# Reading an antibody interface on a MarR family regulator

The target is a MarR family transcriptional regulator from Coprobacillaceae, and the sequence shown may be one domain of it. The site is largely helical, with adjoining loops and strands, and mixes charged side chains with hydrophobic ones.

Target sequence: MQENVKVMIDKVAVLRKVVGKYMMRNFKDMPLTGDQSRLLFVIKEHGHSQKEVAQYLHISDATLSVRIKRLEEAGYIIREQNPQDKRHSTVRLSKLGEEYLEICKDKMRHMEEVCSRGLTKEDHDAVLHMIDMIIKNMEDELKEEDDA

The binder is an antibody Fv, made of heavy chain (HC) and light chain (LC) variable domains.

Starting design: VH: EVQLLESGGGLVQPGGSLRLSCAASGFTFSNYFMSWVRQAPGKGLEWVSSITPNKAYTYYADSVKGRFTISRDNSKNTLYLQMNSLRAEDTAVYYCARDIYSNDRDGDDHMVWGQGTTVTVSS VL: QAVLTQPASLSASPGASASLTCTLRSGLRVRLRHIYWYQQKPGSPPQYLLRYKSDSDKQQGSGVPSRFSGSKDASANAGILLISGLQSEDEADYYCMISHLNKPVFGGGTKLTVL

Every structure and binding effect described here is inferred by computation, not observed in an experiment. Each step makes one substitution in the incumbent, the best design so far, and is judged against it. Binder residues are marked HC or LC, and numbering runs sequentially along each chain, not by an antibody scheme.

## CDR-H3 and the helix bearing target Lys95

Step 1. Will the target be bound less tightly after HC Ile100Trp?

Result: Yes, far less tightly, by prediction. HC Ile100 only grazes target Lys95, and the tryptophan variant cannot be placed reliably on the target, so its contacts are unknown. One inference is that the bulky indole does not fit here and disturbs the loop. The starting design remains the incumbent.

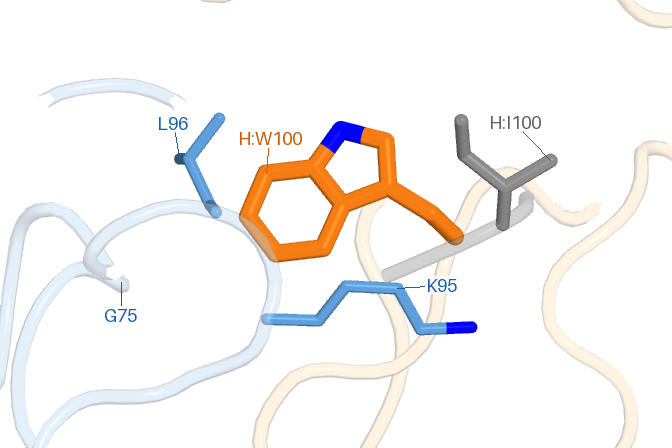
HC Ile100Trp beside target Gly75, Lys95 and Leu96, with the old side chain in gray, the new one in orange and target residues in blue. Dashes in these pictures mark polar contacts in a single prediction; the description keeps to bonds found in a majority of the models.

Step 2. What's the verdict on HC Tyr101His?

Result: Unfavourable, with weaker predicted binding. HC Tyr101 lies against target Lys95, Leu96 and Glu99 and forms a hydrogen bond to Glu99. No dependable arrangement emerges for histidine, but its smaller ring plausibly covers less of the helix and lacks the reach of the tyrosine hydroxyl. Tyrosine stays.

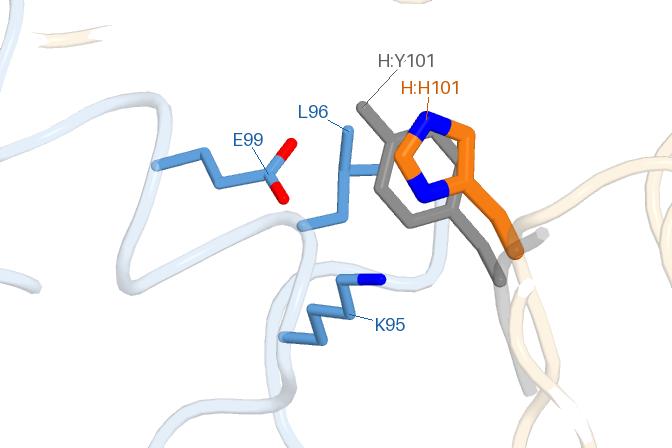
HC Tyr101His with target Lys95, Leu96 and Glu99.

## The surrounding loops: CDR-L1, CDR-H2 and CDR-L3

Step 3. Were the binder to carry LC Leu32Ser, how would it fare relative to the incumbent?

Result: Likely worse, according to the computation. LC Leu32, in CDR-L1, rests against target Asp106, showing that even a charged residue offers surface for packing. The serine variant's position on the target is uncertain, though such a short, polar side chain would probably give up that contact. Leucine is retained.

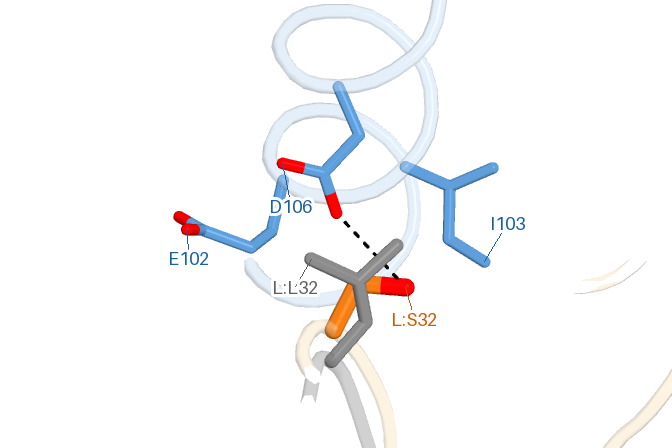
LC Leu32Ser with target Glu102, Ile103 and Asp106.

Step 4. Is HC Asn54Tyr bad news for binding?

Result: Yes, it is predicted to be bad news. HC Asn54, in CDR-H2, sits against target Glu73, while tyrosine reaches Glu72 as well. The wider contact does not explain the loss, although covering acidic side chains with a ring may cost them favourable interactions with water. The incumbent keeps asparagine.

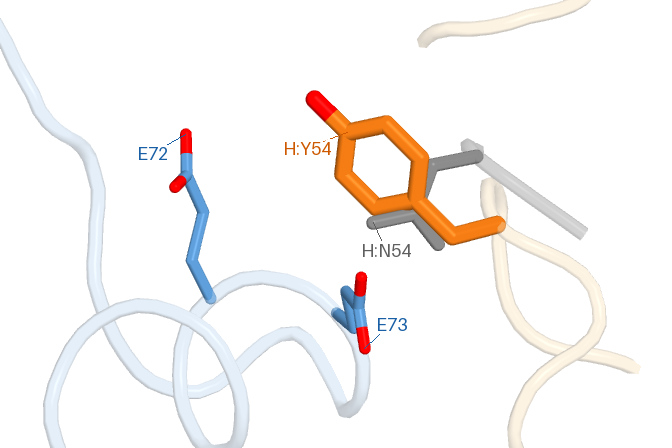
HC Asn54Tyr with target Glu72 and Glu73.

Step 5. What's the effect of LC Asn102Leu on binding?

Result: Negative, and the predicted loss is large. LC Asn102, in CDR-L3, forms a hydrogen bond to target Tyr76 and leans on target Leu96. Leucine is similar in size, but its side chain cannot make hydrogen bonds. Losing the polar amide may be the cause, though there is no trustworthy model of this complex to check. The substitution is dropped.

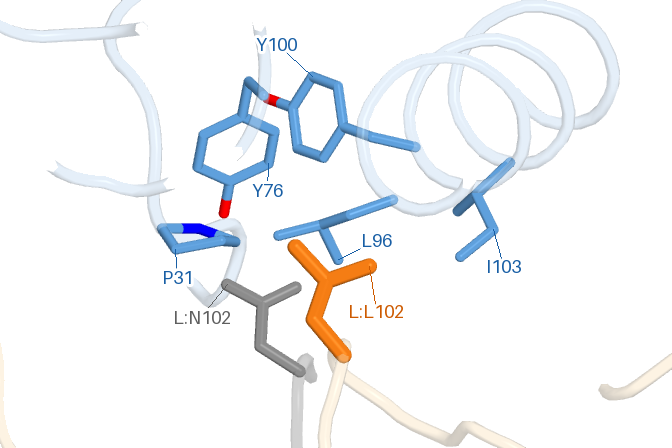
LC Asn102Leu with target Pro31, Tyr76, Leu96, Tyr100 and Ile103.

## Arginines facing target Glu80 and Asp106

Step 6. Will the target be bound less tightly after HC Arg105Ser?

Result: No, it is expected to be bound about equally tightly. HC Arg105, in CDR-H3, forms a salt bridge with target Glu80 but also lies against the like-charged target Arg92. Serine instead forms a hydrogen bond to Arg92, and LC Leu32 gains contact with target Glu102. Attraction and repulsion are removed together, so the changes may roughly cancel. The incumbent is unchanged.

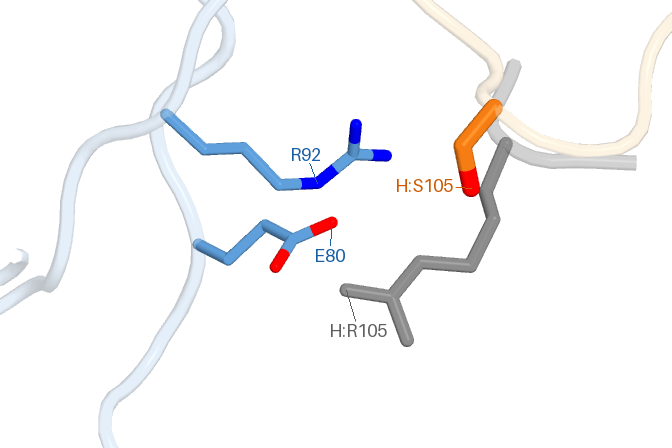
HC Arg105Ser with target Glu80 and Arg92.

Step 7. What's the verdict on LC Arg31Ala?

Result: Neutral, with predicted binding about the same. LC Arg31, in CDR-L1, pairs with target Asp106 while sitting near the positive charge of target Arg109. Alanine makes no lasting contact with the target. This again suggests that a salt bridge beside a like charge has little net value. The substitution is not carried forward.

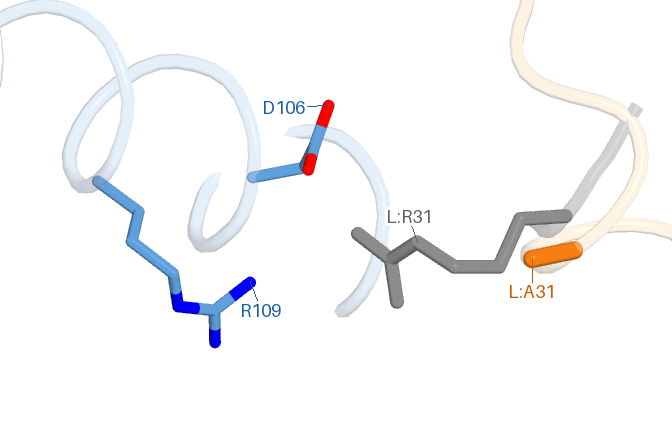
LC Arg31Ala with target Asp106 and Arg109.

Step 8. Were the binder to carry LC Arg29Gln, how would it fare relative to the incumbent?

Result: Likely on par, as modelled. LC Arg29 lies along target Asp106 and forms a salt bridge with it, whereas glutamine does not consistently reach the target. LC Arg31 is still available to pair with that aspartate, so the arginines may cover for each other. The starting design is still the incumbent.

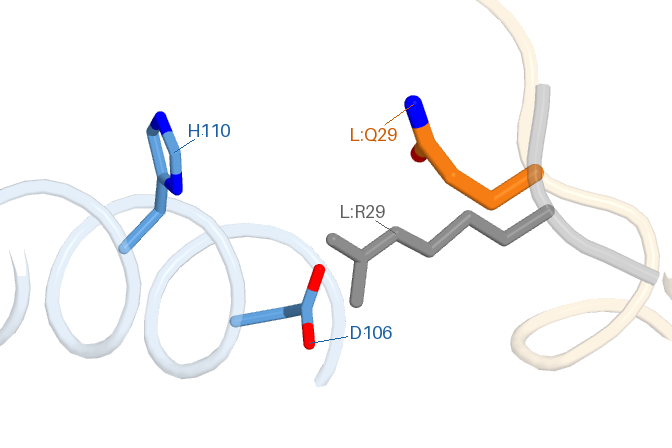
LC Arg29Gln with target Asp106 and His110.

## Aspartates of CDR-H3

Step 9. Is HC Asp104Val bad news for binding?

Result: No, the prediction is good news. HC Asp104 has no stable partner on the target, while valine brushes target Ile78 on a strand. A nonpolar side chain plausibly suits that neighbour better than a carboxylate does. The contact is light, however, so removing the charge or altering the loop's shape may also matter. The variant with HC Val104 becomes the incumbent.

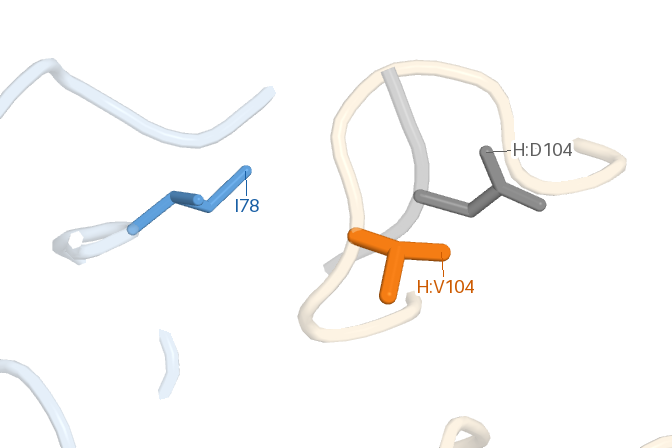
HC Asp104Val with target Ile78.

Step 10. What's the effect of HC Asp109Leu on binding?

Result: Negative, as computed. HC Asp109 nestles against target Lys95 and forms a salt bridge with it. Leucine cannot pair with the charge and only skims the lysine, which probably accounts for the loss. Unlike the aspartate replaced in step 9, this one has a charged partner on the target, and it stays.

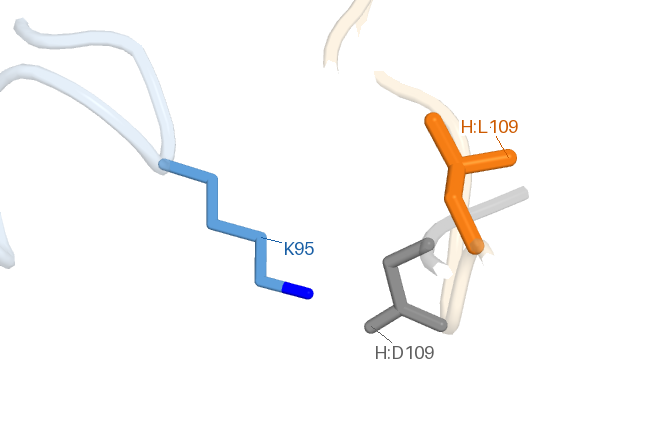
HC Asp109Leu with target Lys95.

## Across CDR-L3, CDR-H2 and CDR-L1

Step 11. Will the target be bound less tightly after LC Ser99Leu?

Result: Yes, predicted binding is much weaker. LC Ser99, in CDR-L3, makes no persistent target contact, and the leucine variant yields no reliable binding geometry, so contacts do not explain the result. A larger side chain may crowd the antibody's own loops. Serine is kept.

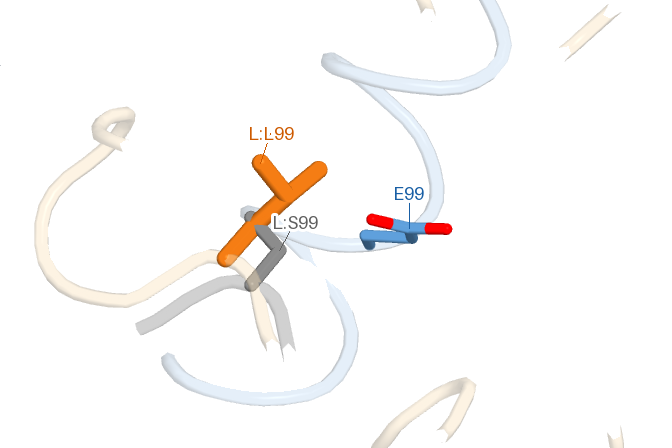
LC Ser99Leu with target Glu99.

Step 12. What's the verdict on HC Asn54Tyr, now that the incumbent carries HC Val104?

Result: Unfavourable, with far weaker computed binding. HC Asn54 still meets target Glu73, but this time the tyrosine variant cannot be positioned with any certainty. Tyrosine loses in both backgrounds, suggesting that a large ring is poorly suited here, although the contacts do not show why this loss is greater. Asparagine stays again.

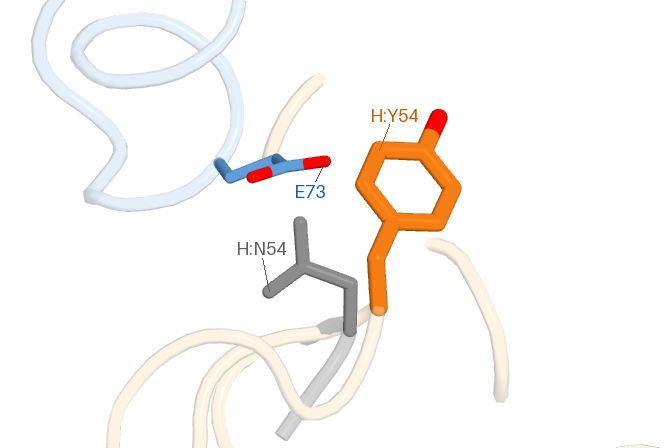
HC Asn54Tyr with target Glu73.

Step 13. Were the binder to carry LC Pro104Arg, how would it fare relative to the incumbent?

Result: Likely better, by prediction. Neither proline nor arginine at this CDR-L3 position holds a contact with the target, and nearby LC Asn102 loses its packing against target Leu96. The contacts therefore leave the gain unexplained. An indirect effect on loop shape or overall charge is possible. LC Arg104 joins HC Val104 in the incumbent.

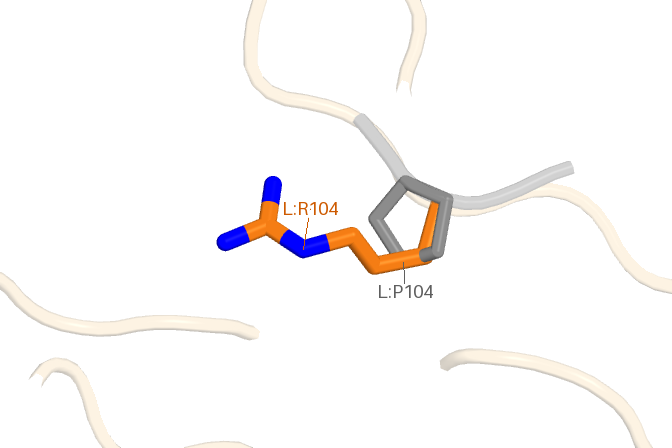
LC Pro104Arg, with no target residue near enough to be drawn.

Step 14. Is HC Tyr57Lys bad news for binding?

Result: No, it is predicted to be neither good nor bad. HC Tyr57, in CDR-H2, covers target Glu73 and Ala74, while lysine retains only the Ala74 contact. Its long hydrocarbon stem may stand in adequately for the ring, and no salt bridge to Glu73 appears. The incumbent keeps tyrosine.

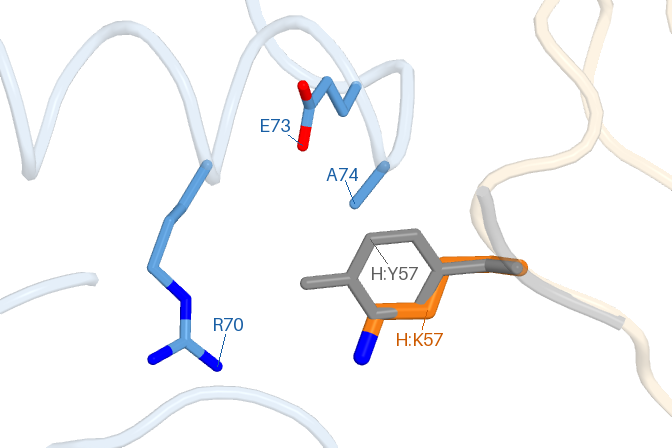
HC Tyr57Lys with target Arg70, Glu73 and Ala74.

Step 15. What's the effect of LC Arg33Tyr on binding?

Result: Positive, as modelled. LC Arg33, in CDR-L1, makes only glancing contact with target Ile103, whereas tyrosine settles against it. LC Leu101 also gains contact with target Tyr100. An aromatic ring probably matches this hydrophobic part of the helix better than a flexible, charged side chain does. The substitution enters the incumbent.

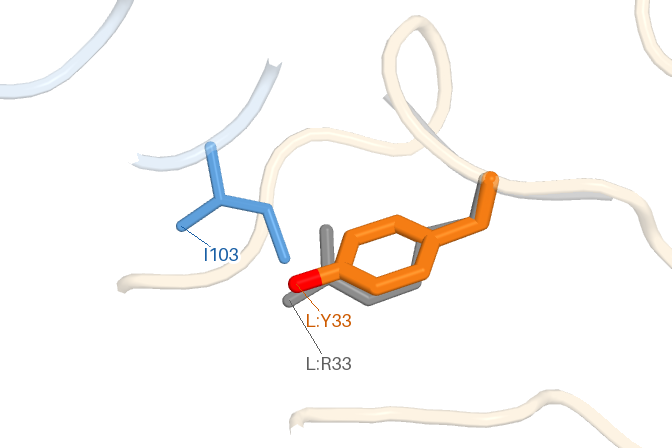
LC Arg33Tyr with target Ile103.

## The whole interface

The best design of the series carries HC Asp104Val + LC Arg33Tyr + LC Pro104Arg. Its predicted binding is far better than that of the starting design, and its interface is modelled with moderate confidence.

Final design: VH: EVQLLESGGGLVQPGGSLRLSCAASGFTFSNYFMSWVRQAPGKGLEWVSSITPNKAYTYYADSVKGRFTISRDNSKNTLYLQMNSLRAEDTAVYYCARDIYSNVRDGDDHMVWGQGTTVTVSS VL: QAVLTQPASLSASPGASASLTCTLRSGLRVRLYHIYWYQQKPGSPPQYLLRYKSDSDKQQGSGVPSRFSGSKDASANAGILLISGLQSEDEADYYCMISHLNKRVFGGGTKLTVL

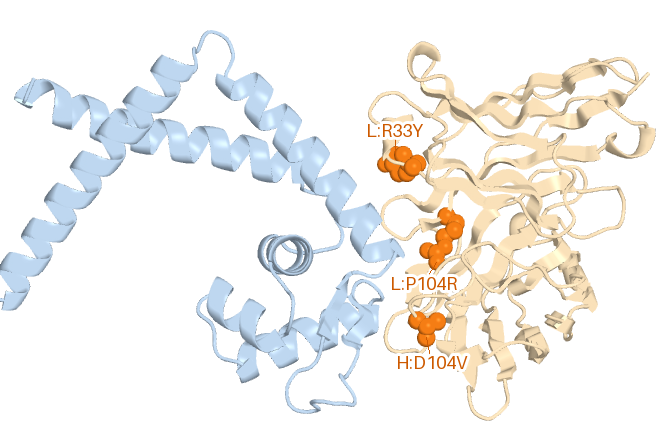
The whole final complex, with the target in pale blue, the binder in pale orange and the side chains that differ from the start as orange spheres.

## What this target wants from a binder

The predictions favour a binder centred on the target helix that runs from Lys95 through Asp106. They support tyrosine at HC 101 to cover target Lys95, Leu96 and Glu99, an acidic side chain at HC 109 to pair with Lys95, and leucine at LC 32 and tyrosine at LC 33 to pack around target Ile103. Asparagine is strongly preferred to leucine at LC 102, although the final model shows it against target Leu96 without the earlier hydrogen bond to target Tyr76.

Away from that helix, the predictions favour valine over aspartate at HC 104 and, for unclear reasons, arginine over proline at LC 104. HC Tyr57, HC Arg105, LC Arg29 and LC Arg31 each tolerate the replacement tried, but those replacements are untested in combination.

The computed results argue against added bulk at HC Ile100, HC Asn54 and LC Ser99, and against shrinking HC Tyr101 or LC Leu32. Little or no contact with the target does not mean that a position is free to change.